# Mutating a minibinder against a MOSC domain-containing protein

The target is a MOSC domain-containing protein from Bacilli, and the sequence here may be just one domain of it.

Target sequence: MEEPYLHKLFIEKAVPDVTDEVLERRWRGRIYKAEIEEKEWLSHSGLAGDIVEEKRQKREKALFAYPIKHYTYWQEENNDNSIDMGDVGENFSVLEMDEFSVCIGDTYKIGDAIIQVSGPCFRPEKRYCADAFALEMQKSGRTGWYFRVVEEGYIQSKSDMEMIDRPFPALSIAACNEAMYVNKDDLRLTYDLLSCELLSASWKNTLRKRLIQY

The site spans helices and loops, mixing hydrophobic side chains with many charged ones. Against it sits a 64-residue minibinder.

Starting design: GLETEFLEDYSEEDIEEFKKLADIDYVYQAIDYYRDDDSEIEDGEYDVELDLGSVVFPVRLIVR

In silico complex, binder last:
Amino acid sequence: MEEPYLHKLFIEKAVPDVTDEVLERRWRGRIYKAEIEEKEWLSHSGLAGDIVEEKRQKREKALFAYPIKHYTYWQEENNDNSIDMGDVGENFSVLEMDEFSVCIGDTYKIGDAIIQVSGPCFRPEKRYCADAFALEMQKSGRTGWYFRVVEEGYIQSKSDMEMIDRPFPALSIAACNEAMYVNKDDLRLTYDLLSCELLSASWKNTLRKRLIQY
Amino acid sequence: GLETEFLEDYSEEDIEEFKKLADIDYVYQAIDYYRDDDSEIEDGEYDVELDLGSVVFPVRLIVR
């Protein structure tokens, strides 16, 4: 059996000129991916220099992981072979993992760090390297997921990811996406998600709002 | 409820597209993304940017 594997490691950068207006304009149109091939320190806030760490991303969203096989899907669906790893803004381009095989709370050792699945990725803004992908990612369920960092340490691309715990084997990323966007009336799944202490607060806030207003 | 204030001038066609595609759960996920806060979503105004395909919508969402 093939093991979960970190193939490529990226951060996203914006041009660093420091007025909020200039950074905001450049962020909207000029976010650059940078591949990291060296050993890097992974803190509870993620990777140094990553725009997510610098702007507003919570520790529950410290790292964005995306299955490499989805790039083949997007290339075919959009007839666009220029779409490549890193273009949806992931930090971790991964093999042997997808939204059906990855569950909330899944815990991995990678290098010297320990990371834990916190929920599906959600990013509604336009990315410089992805034409109108946000909604299509949600509709297809090909969202990837976030990790929080449980234990800091040095990591490197081209590394095995060893699963060391699976506390919620029924709560796949796919199940989360299904409850949010597809089977909104599945109250059993909704309550199971709300009861999951390892699911990110942002996901639970939306589910709670649905129950109160619906 | 939830009200939307468009922050730019849009055609009626674009506004109709927004209404068709901006599912209420997607909109609340966007509110949570931009407010960067772990607390429950309270009444208030939230400026968000939504990429809904051919058109990107900077909107103010009013939760009451």

The binder's second helix lies across target Phe122, Pro124, Leu135 and Thr206, and the following loop runs past target Asn205, Arg208 and Lys209. All structures and effects on binding are computed, not measured. Each design is made from the running best, initially the starting design, and compared with it.

## Design 1: Leu50Gln + Arg64Ala

Leu50Gln + Arg64Ala is predicted to diminish binding sharply. Both original residues sit on binder strands, Leu50 only grazing target Pro124 and Arg64 grazing target Gln213. Such light contacts do not explain why the variant cannot be placed reliably. Leu50 may support the binder's fold, but neither mutation is tested alone.

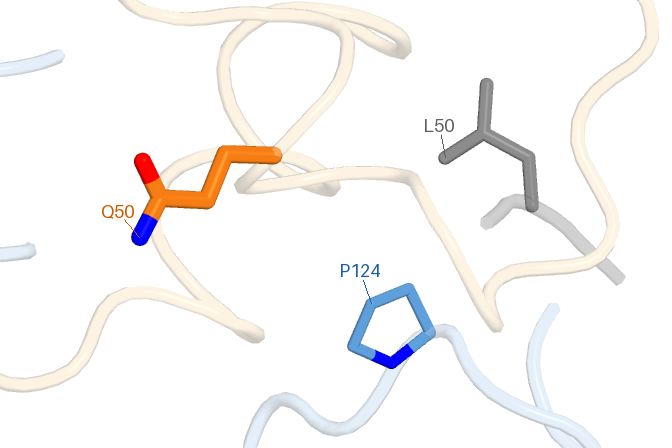
Leu50Gln is overlaid on the earlier pose near target Pro124, with the old side chain gray, the new one orange and the target blue. These views use one predicted model apiece and draw its polar contacts as dashes; only those that persist from model to model count as bonds in the text.

## Design 2: Asp36Tyr

With Asp36Tyr, the design is expected to be a weaker binder. In the binder's loop, Asp36 rests against target Lys58 and makes a backbone hydrogen bond with it. The variant's binding position is uncertain. A small acid plausibly suits this lysine better than a bulky, neutral ring.

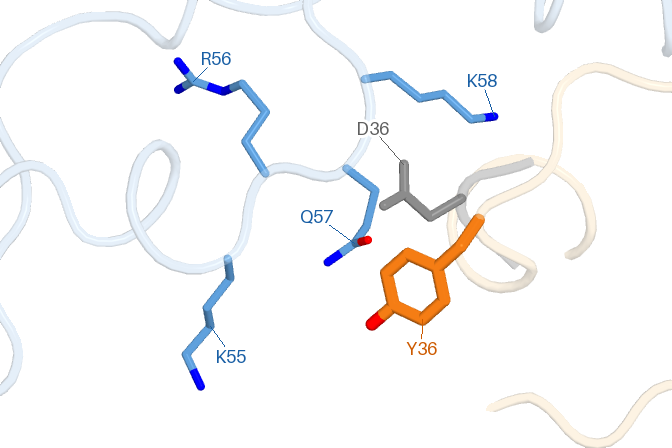
Asp36Tyr is shown with target Lys55, Arg56, Gln57 and Lys58.

## Design 3: Asp25Ser + Asp37Asn + Glu49Arg

Asp25Ser + Asp37Asn + Glu49Arg is expected to give a much weaker binder. Binder Asp25, on the second helix, forms salt bridges with target Lys184 and Arg210, strand residue Glu49 pairs with target Arg28, and loop residue Asp37 makes little contact. No dependable complex emerges for the variant. Losing acids that face basic residues is a likely cause, though no single mutation can be blamed.

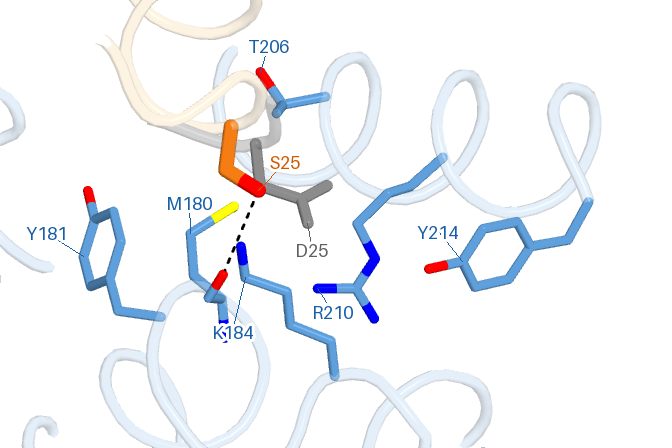
Asp25Ser appears among target Met180, Lys184, Arg210 and Tyr214.

## Design 4: Asp37Phe

Asp37Phe is predicted to diminish binding. Binder Asp37 only brushes target Lys58 and Asn205, and the variant has no reliable placement, so contacts explain little. A hydrophobic ring may be ill suited to these polar surroundings.

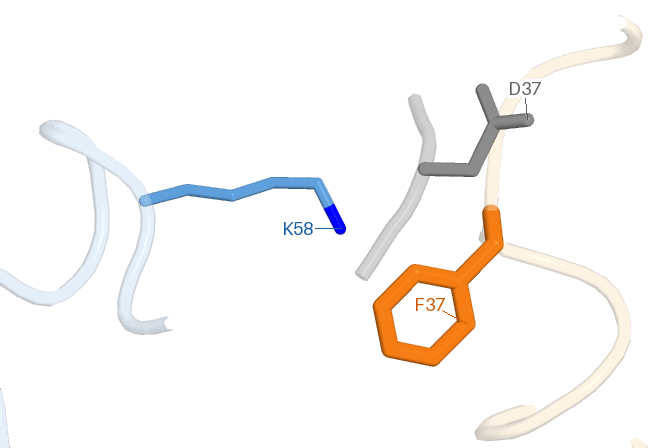
Asp37Phe is overlaid on the earlier pose beside target Lys58.

## Design 5: Gln29Trp + Tyr33Asp + Asp38Glu

The design carrying Gln29Trp + Tyr33Asp + Asp38Glu is expected to be a weaker binder. On the binder's helix, Gln29 and Tyr33 both lie against target Phe122, hydrogen bonding to target Thr206 and Glu125 respectively. Binder Asp38 meets target Ala201 and Asn205. The new arrangement is uncertain, but crowding at position 29 or lost aromatic packing at 33 could contribute.

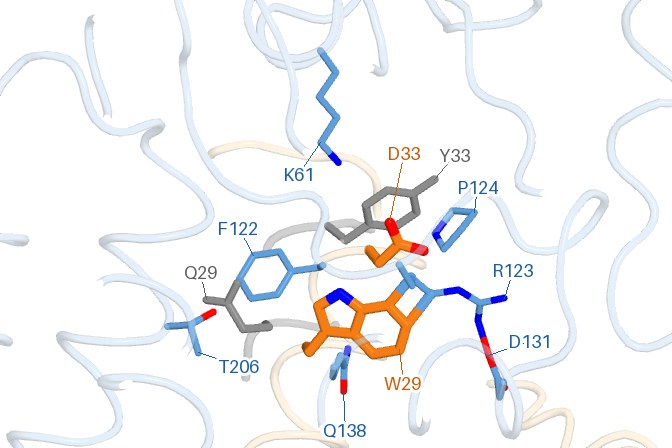
Tyr33Asp and Gln29Trp are shown with target residues including Phe122, Arg123, Pro124 and Thr206.

## Design 6: Ala30Lys

Ala30Lys is predicted to boost binding. On the binder's helix, Ala30 touches target Phe122 and Pro124. Lysine keeps those contacts and adds salt bridges to target Glu125 and Asp131, apparently suiting a hydrophobic patch edged with acids through its long hydrocarbon stem and charged tip.

The pose also shifts. Among other changes, binder Tyr26 gains a hydrogen bond to target Asp131, while binder Tyr28 loses its bond to target Gln213. This design becomes the running best.

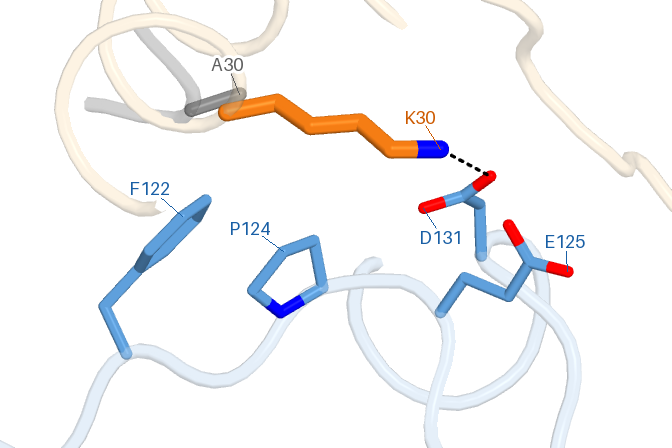
Ala30Lys is shown with target Phe122, Pro124, Glu125 and Asp131.

## Design 7: Glu40Pro

With Glu40Pro, the design is expected to be a far weaker binder. Binder Glu40 leans on target Asn205 and forms a salt bridge with target Arg208, whereas the variant finds no convincing position. Proline removes the charge and restricts the backbone, and either could unsettle this loop.

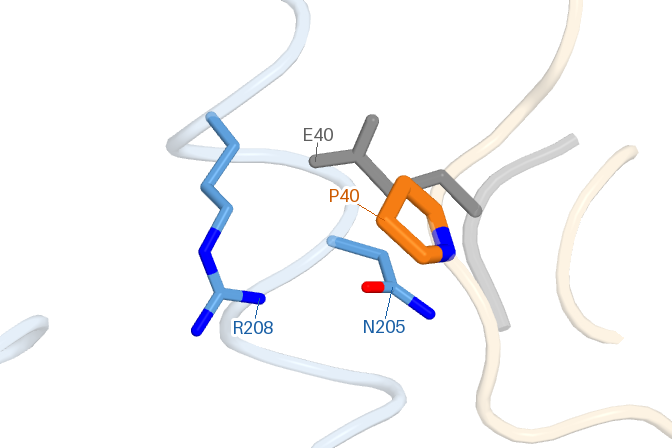
Glu40Pro appears beside target Asn205 and Arg208.

## Design 8: Leu21Asn + Val27Leu + Tyr34Gly

Together, Leu21Asn + Val27Leu + Tyr34Gly are predicted to boost binding. On the binder's first helix, Asn21 settles against target Leu135, which leucine only grazed. On the second, position 27 has no persistent target contact before or after, and Gly34 gives up tyrosine's contact with target Pro124.

Elsewhere, binder Asp25 gains contact with target Met180 and binder Leu50 with target Asp131, while binder Ala22 leaves target Leu135. The gain cannot be assigned to one mutation, and all three are carried forward.

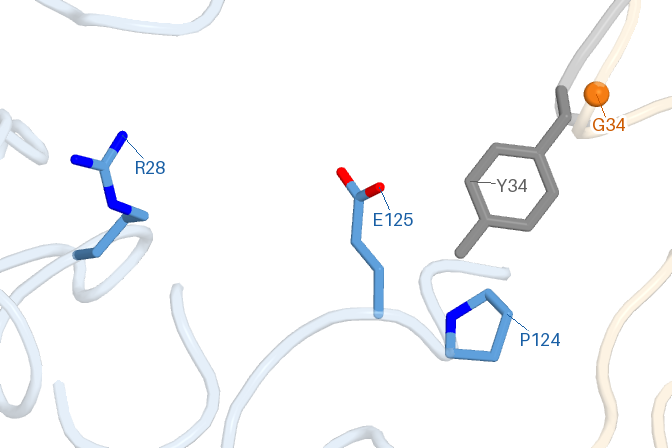
Tyr34Gly is shown with target Arg28, Pro124 and Glu125.

## Design 9: Tyr33Glu + Glu49Asn

Tyr33Glu + Glu49Asn is expected to make a weaker binder. Binder Glu33 still touches target Phe122, reaches Lys126 and forms a salt bridge with Arg123, but loses tyrosine's contact with target Pro124 and hydrogen bond to Glu125. Binder Lys30 now lies near the like-charged target Arg123, while position 49 skims target Asp131 either way. The new salt bridge may not repay these costs, although the mutations are not separated.

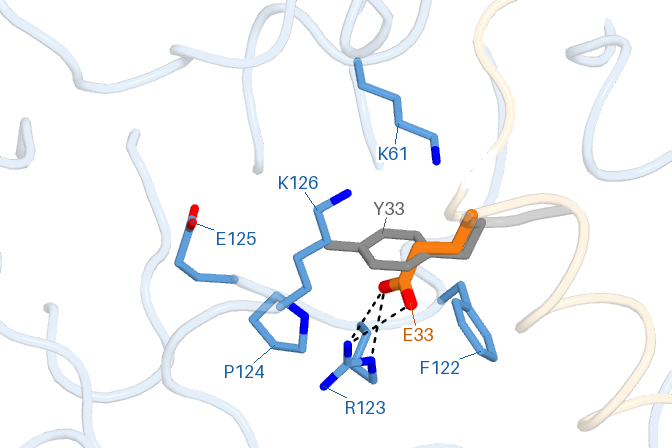
Tyr33Glu appears among target Phe122, Arg123, Pro124, Glu125 and Lys126.

## Design 10: Glu49Pro

Glu49Pro is predicted to diminish binding. Both old and new binder residues scarcely reach target Asp131, so contacts do not explain the loss. Proline lacks a backbone amide hydrogen and may distort the binder's second strand.

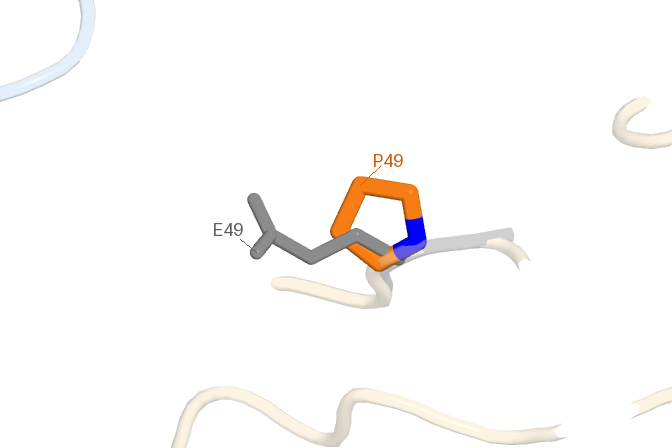
Glu49Pro is shown with no target residue close enough to draw.

## Design 11: Leu27Val + Lys30Ala

Leu27Val + Lys30Ala, which restores two starting residues, is expected to give a much weaker binder. Binder position 27 still has no lasting target contact. Ala30 touches target Phe122 and Pro124 but cannot keep lysine's salt bridge to target Asp131, and binder Tyr26 loses its hold on that aspartate too. Since design 6 isolates position 30, losing lysine probably matters, though Leu27Val may contribute.

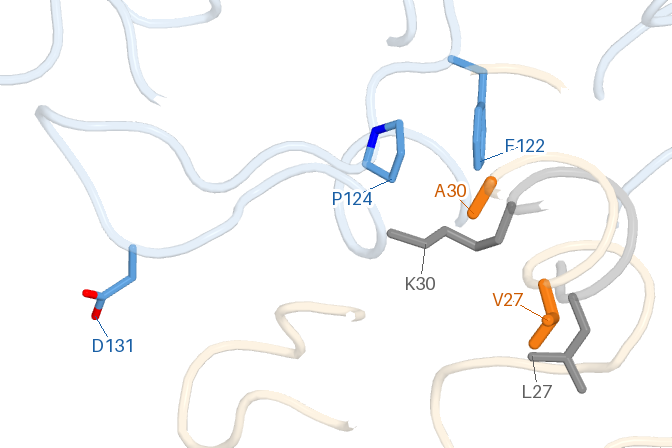
Lys30Ala and Leu27Val are shown with target Phe122, Pro124 and Asp131.

## Design 12: Gln29Ile + Asp36Arg + Glu49Gln

Gln29Ile + Asp36Arg + Glu49Gln is predicted to diminish binding greatly. In the running best, binder Gln29 hydrogen bonds to target Gln138 and Tyr181, which an isoleucine side chain cannot do. Binder Asp36 and Glu49 only brush target Lys58 and Asp131 respectively. The variant cannot be positioned with confidence, so lost hydrogen bonds and repulsion between Arg36 and the target lysine remain possibilities.

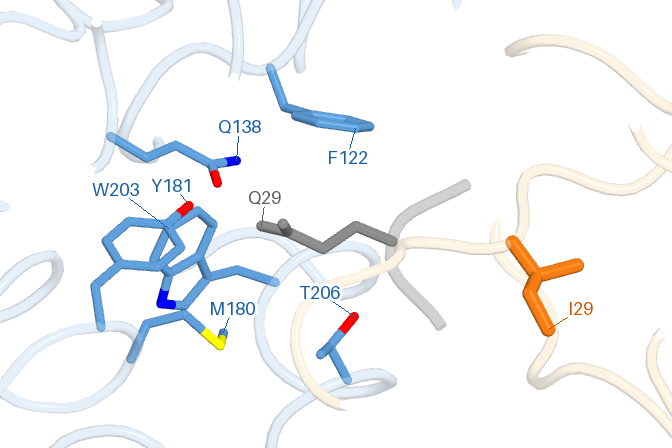
Gln29Ile is overlaid on the earlier pose among target Phe122, Gln138, Tyr181 and Thr206.

## Design 13: Ile24Val + Arg35Leu + Asp38Tyr

With Ile24Val + Arg35Leu + Asp38Tyr, the design is expected to be a far weaker binder. Binder Ile24, on the second helix, hardly meets target Gln213. In the binder's loop, Arg35 makes a backbone hydrogen bond to target Lys58, while Asp38 forms a salt bridge with that lysine and contacts target Ala201 and Asn205. No trustworthy pose results, perhaps because the more hydrophobic loop disrupts this polar network.

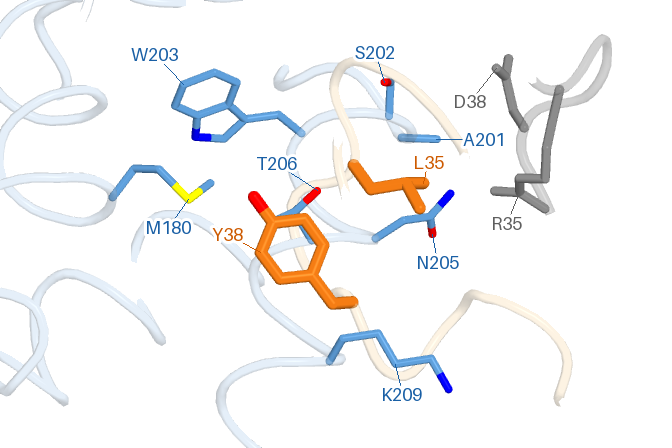
Asp38Tyr and Arg35Leu are overlaid on the earlier pose with target Ala201, Ser202, Asn205 and Lys209.

## Design 14: Tyr26Lys

Tyr26Lys is predicted to diminish binding severely. From the binder's helix, Tyr26 nestles among target Phe122, Leu135 and Gln138 and hydrogen bonds to target Asp131. The variant's placement is unresolved. Lysine could in principle pair with the aspartate, but a flexible chain probably cannot replace the ring's broad packing surface.

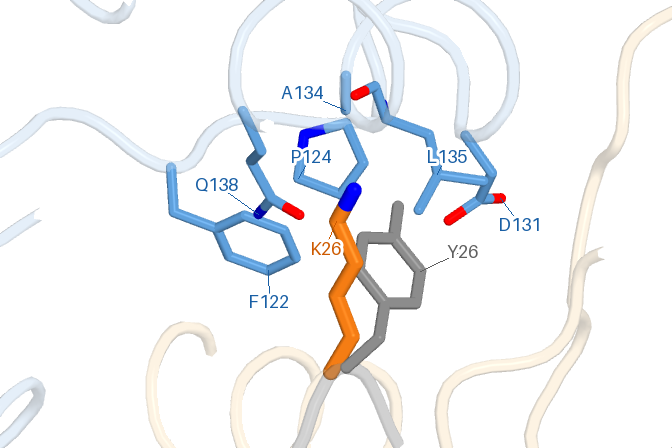
Tyr26Lys is overlaid on the earlier pose among target Phe122, Asp131, Leu135 and Gln138.

## Design 15: Gln29Asp + Glu40Met

Gln29Asp + Glu40Met is expected to produce a much weaker binder. With no reliable structure for the variant, the old contacts offer the only clues. Aspartate may be too short to reproduce binder Gln29's hydrogen bonds to target Gln138 and Tyr181, and methionine cannot replace binder Glu40's salt bridge to target Arg208. Either loss could matter.

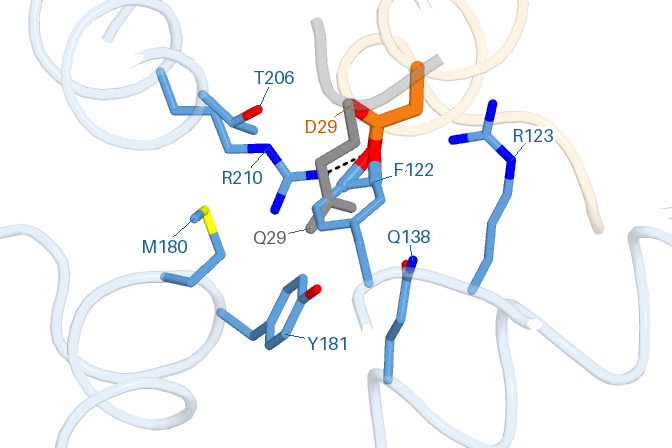
Gln29Asp appears with target residues including Phe122, Gln138, Tyr181 and Thr206.

## Design 16: Leu50Ile

With Leu50Ile, the design is expected to be a stronger binder. Both side chains rest against target Asp131, so the local contact does not explain the gain, although binder Tyr28 recovers its hydrogen bond to target Gln213. Isoleucine's beta branching favors strands and may steady this one. The mutation joins the running best.

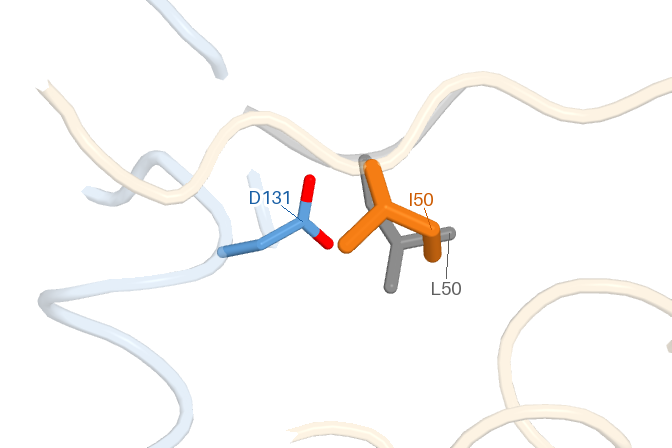
Leu50Ile is shown beside target Asp131.

## Design 17: Ala22Ile + Pro58Lys

Ala22Ile + Pro58Lys is predicted to boost binding. In a binder loop, Ile22 reaches target Leu135, where alanine had no lasting contact. Binder position 58, on the third strand, has no stable target contact as either residue. Meanwhile, binder Asn21 leaves target Leu135 and binder Asp25 leaves target Met180. The new hydrophobic contact is a plausible cause, but replacing a strand proline could also help the fold. Both mutations are kept.

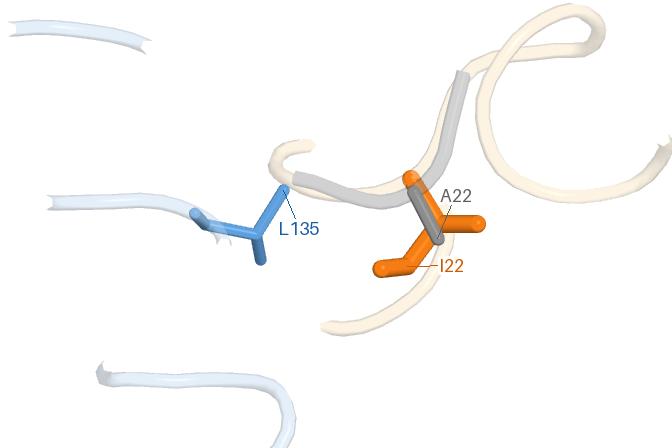
Ala22Ile appears next to target Leu135.

## Design 18: Glu8Asp

Glu8Asp is predicted to leave binding essentially unchanged. Neither acid at this binder loop position engages the target consistently. A salt bridge between binder Glu49 and target Lys126 disappears without evident cost. The running best stays as it is.

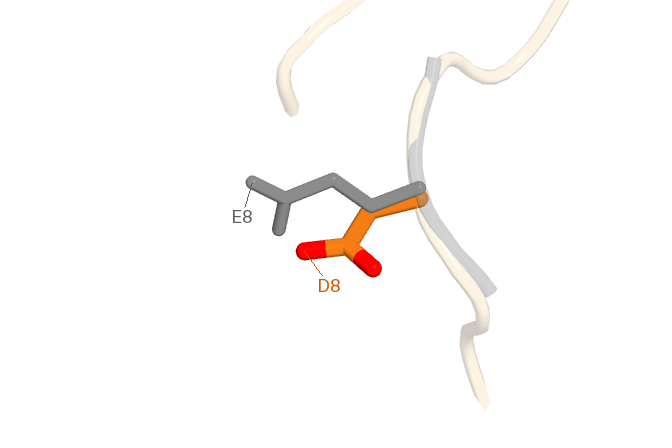
Glu8Asp is shown with no target residue within drawing range.

## The overall best design

Design 17 is the best overall and is expected to be a far stronger binder than the starting design, with a confidently modelled interface. It carries Leu21Asn + Ala22Ile + Val27Leu + Ala30Lys + Tyr34Gly + Leu50Ile + Pro58Lys.

Final sequence: GLETEFLEDYSEEDIEEFKKNIDIDYLYQKIDYGRDDDSEIEDGEYDVEIDLGSVVFKVRLIVR

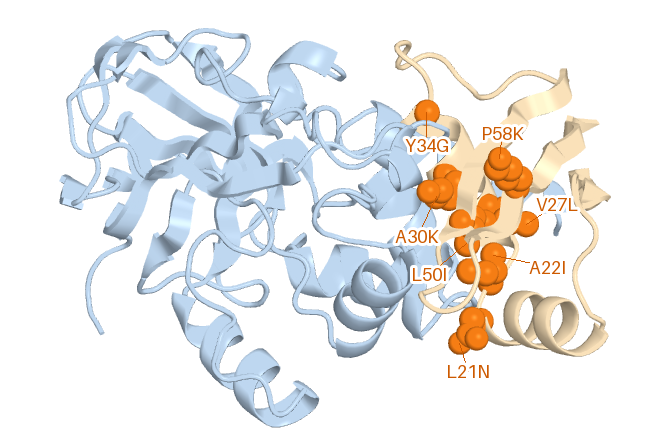
The whole final complex shows the target in pale blue and the binder in pale orange, with side chains that differ from the start as orange spheres.

## What this target wants from a binder

The predictions favor a binder helix that gathers Tyr26, Gln29, Lys30 and Tyr33 around target Phe122, each combining packing with a polar interaction. The tyrosines offer rings and hydrogen bonds, the glutamine reaches target Gln138 and Tyr181, and the lysine pairs with target Asp131. Single mutations support tyrosine at 26 and lysine at 30, whereas the evidence at 29 and 33 comes from combinations.

Around this center, the predictions favor acids facing the target's basic residues: binder Asp23 and Asp25 near target Lys184, Asp25 also near target Arg210, and binder Glu40 near target Arg208. The binder's loop from Asp38 to Ile41 adds backbone hydrogen bonds to target Asn205 and Lys209, as binder Asp51 does to target Asp131 and Ala132. Isoleucine is preferred over leucine at binder position 50 and, less certainly, over alanine at 22, opposite target Leu135.

The predictions argue against proline at binder positions 40 and 49, aromatic replacements for the loop aspartates, and charged replacements for Tyr26 or Tyr33. A nearby opposite charge is not enough to justify a mutation: binder positions 26 and 30 both border target Asp131, yet lysine is predicted to boost binding at 30, where it replaces alanine, and to diminish it severely at 26, where it replaces a well-packed ring.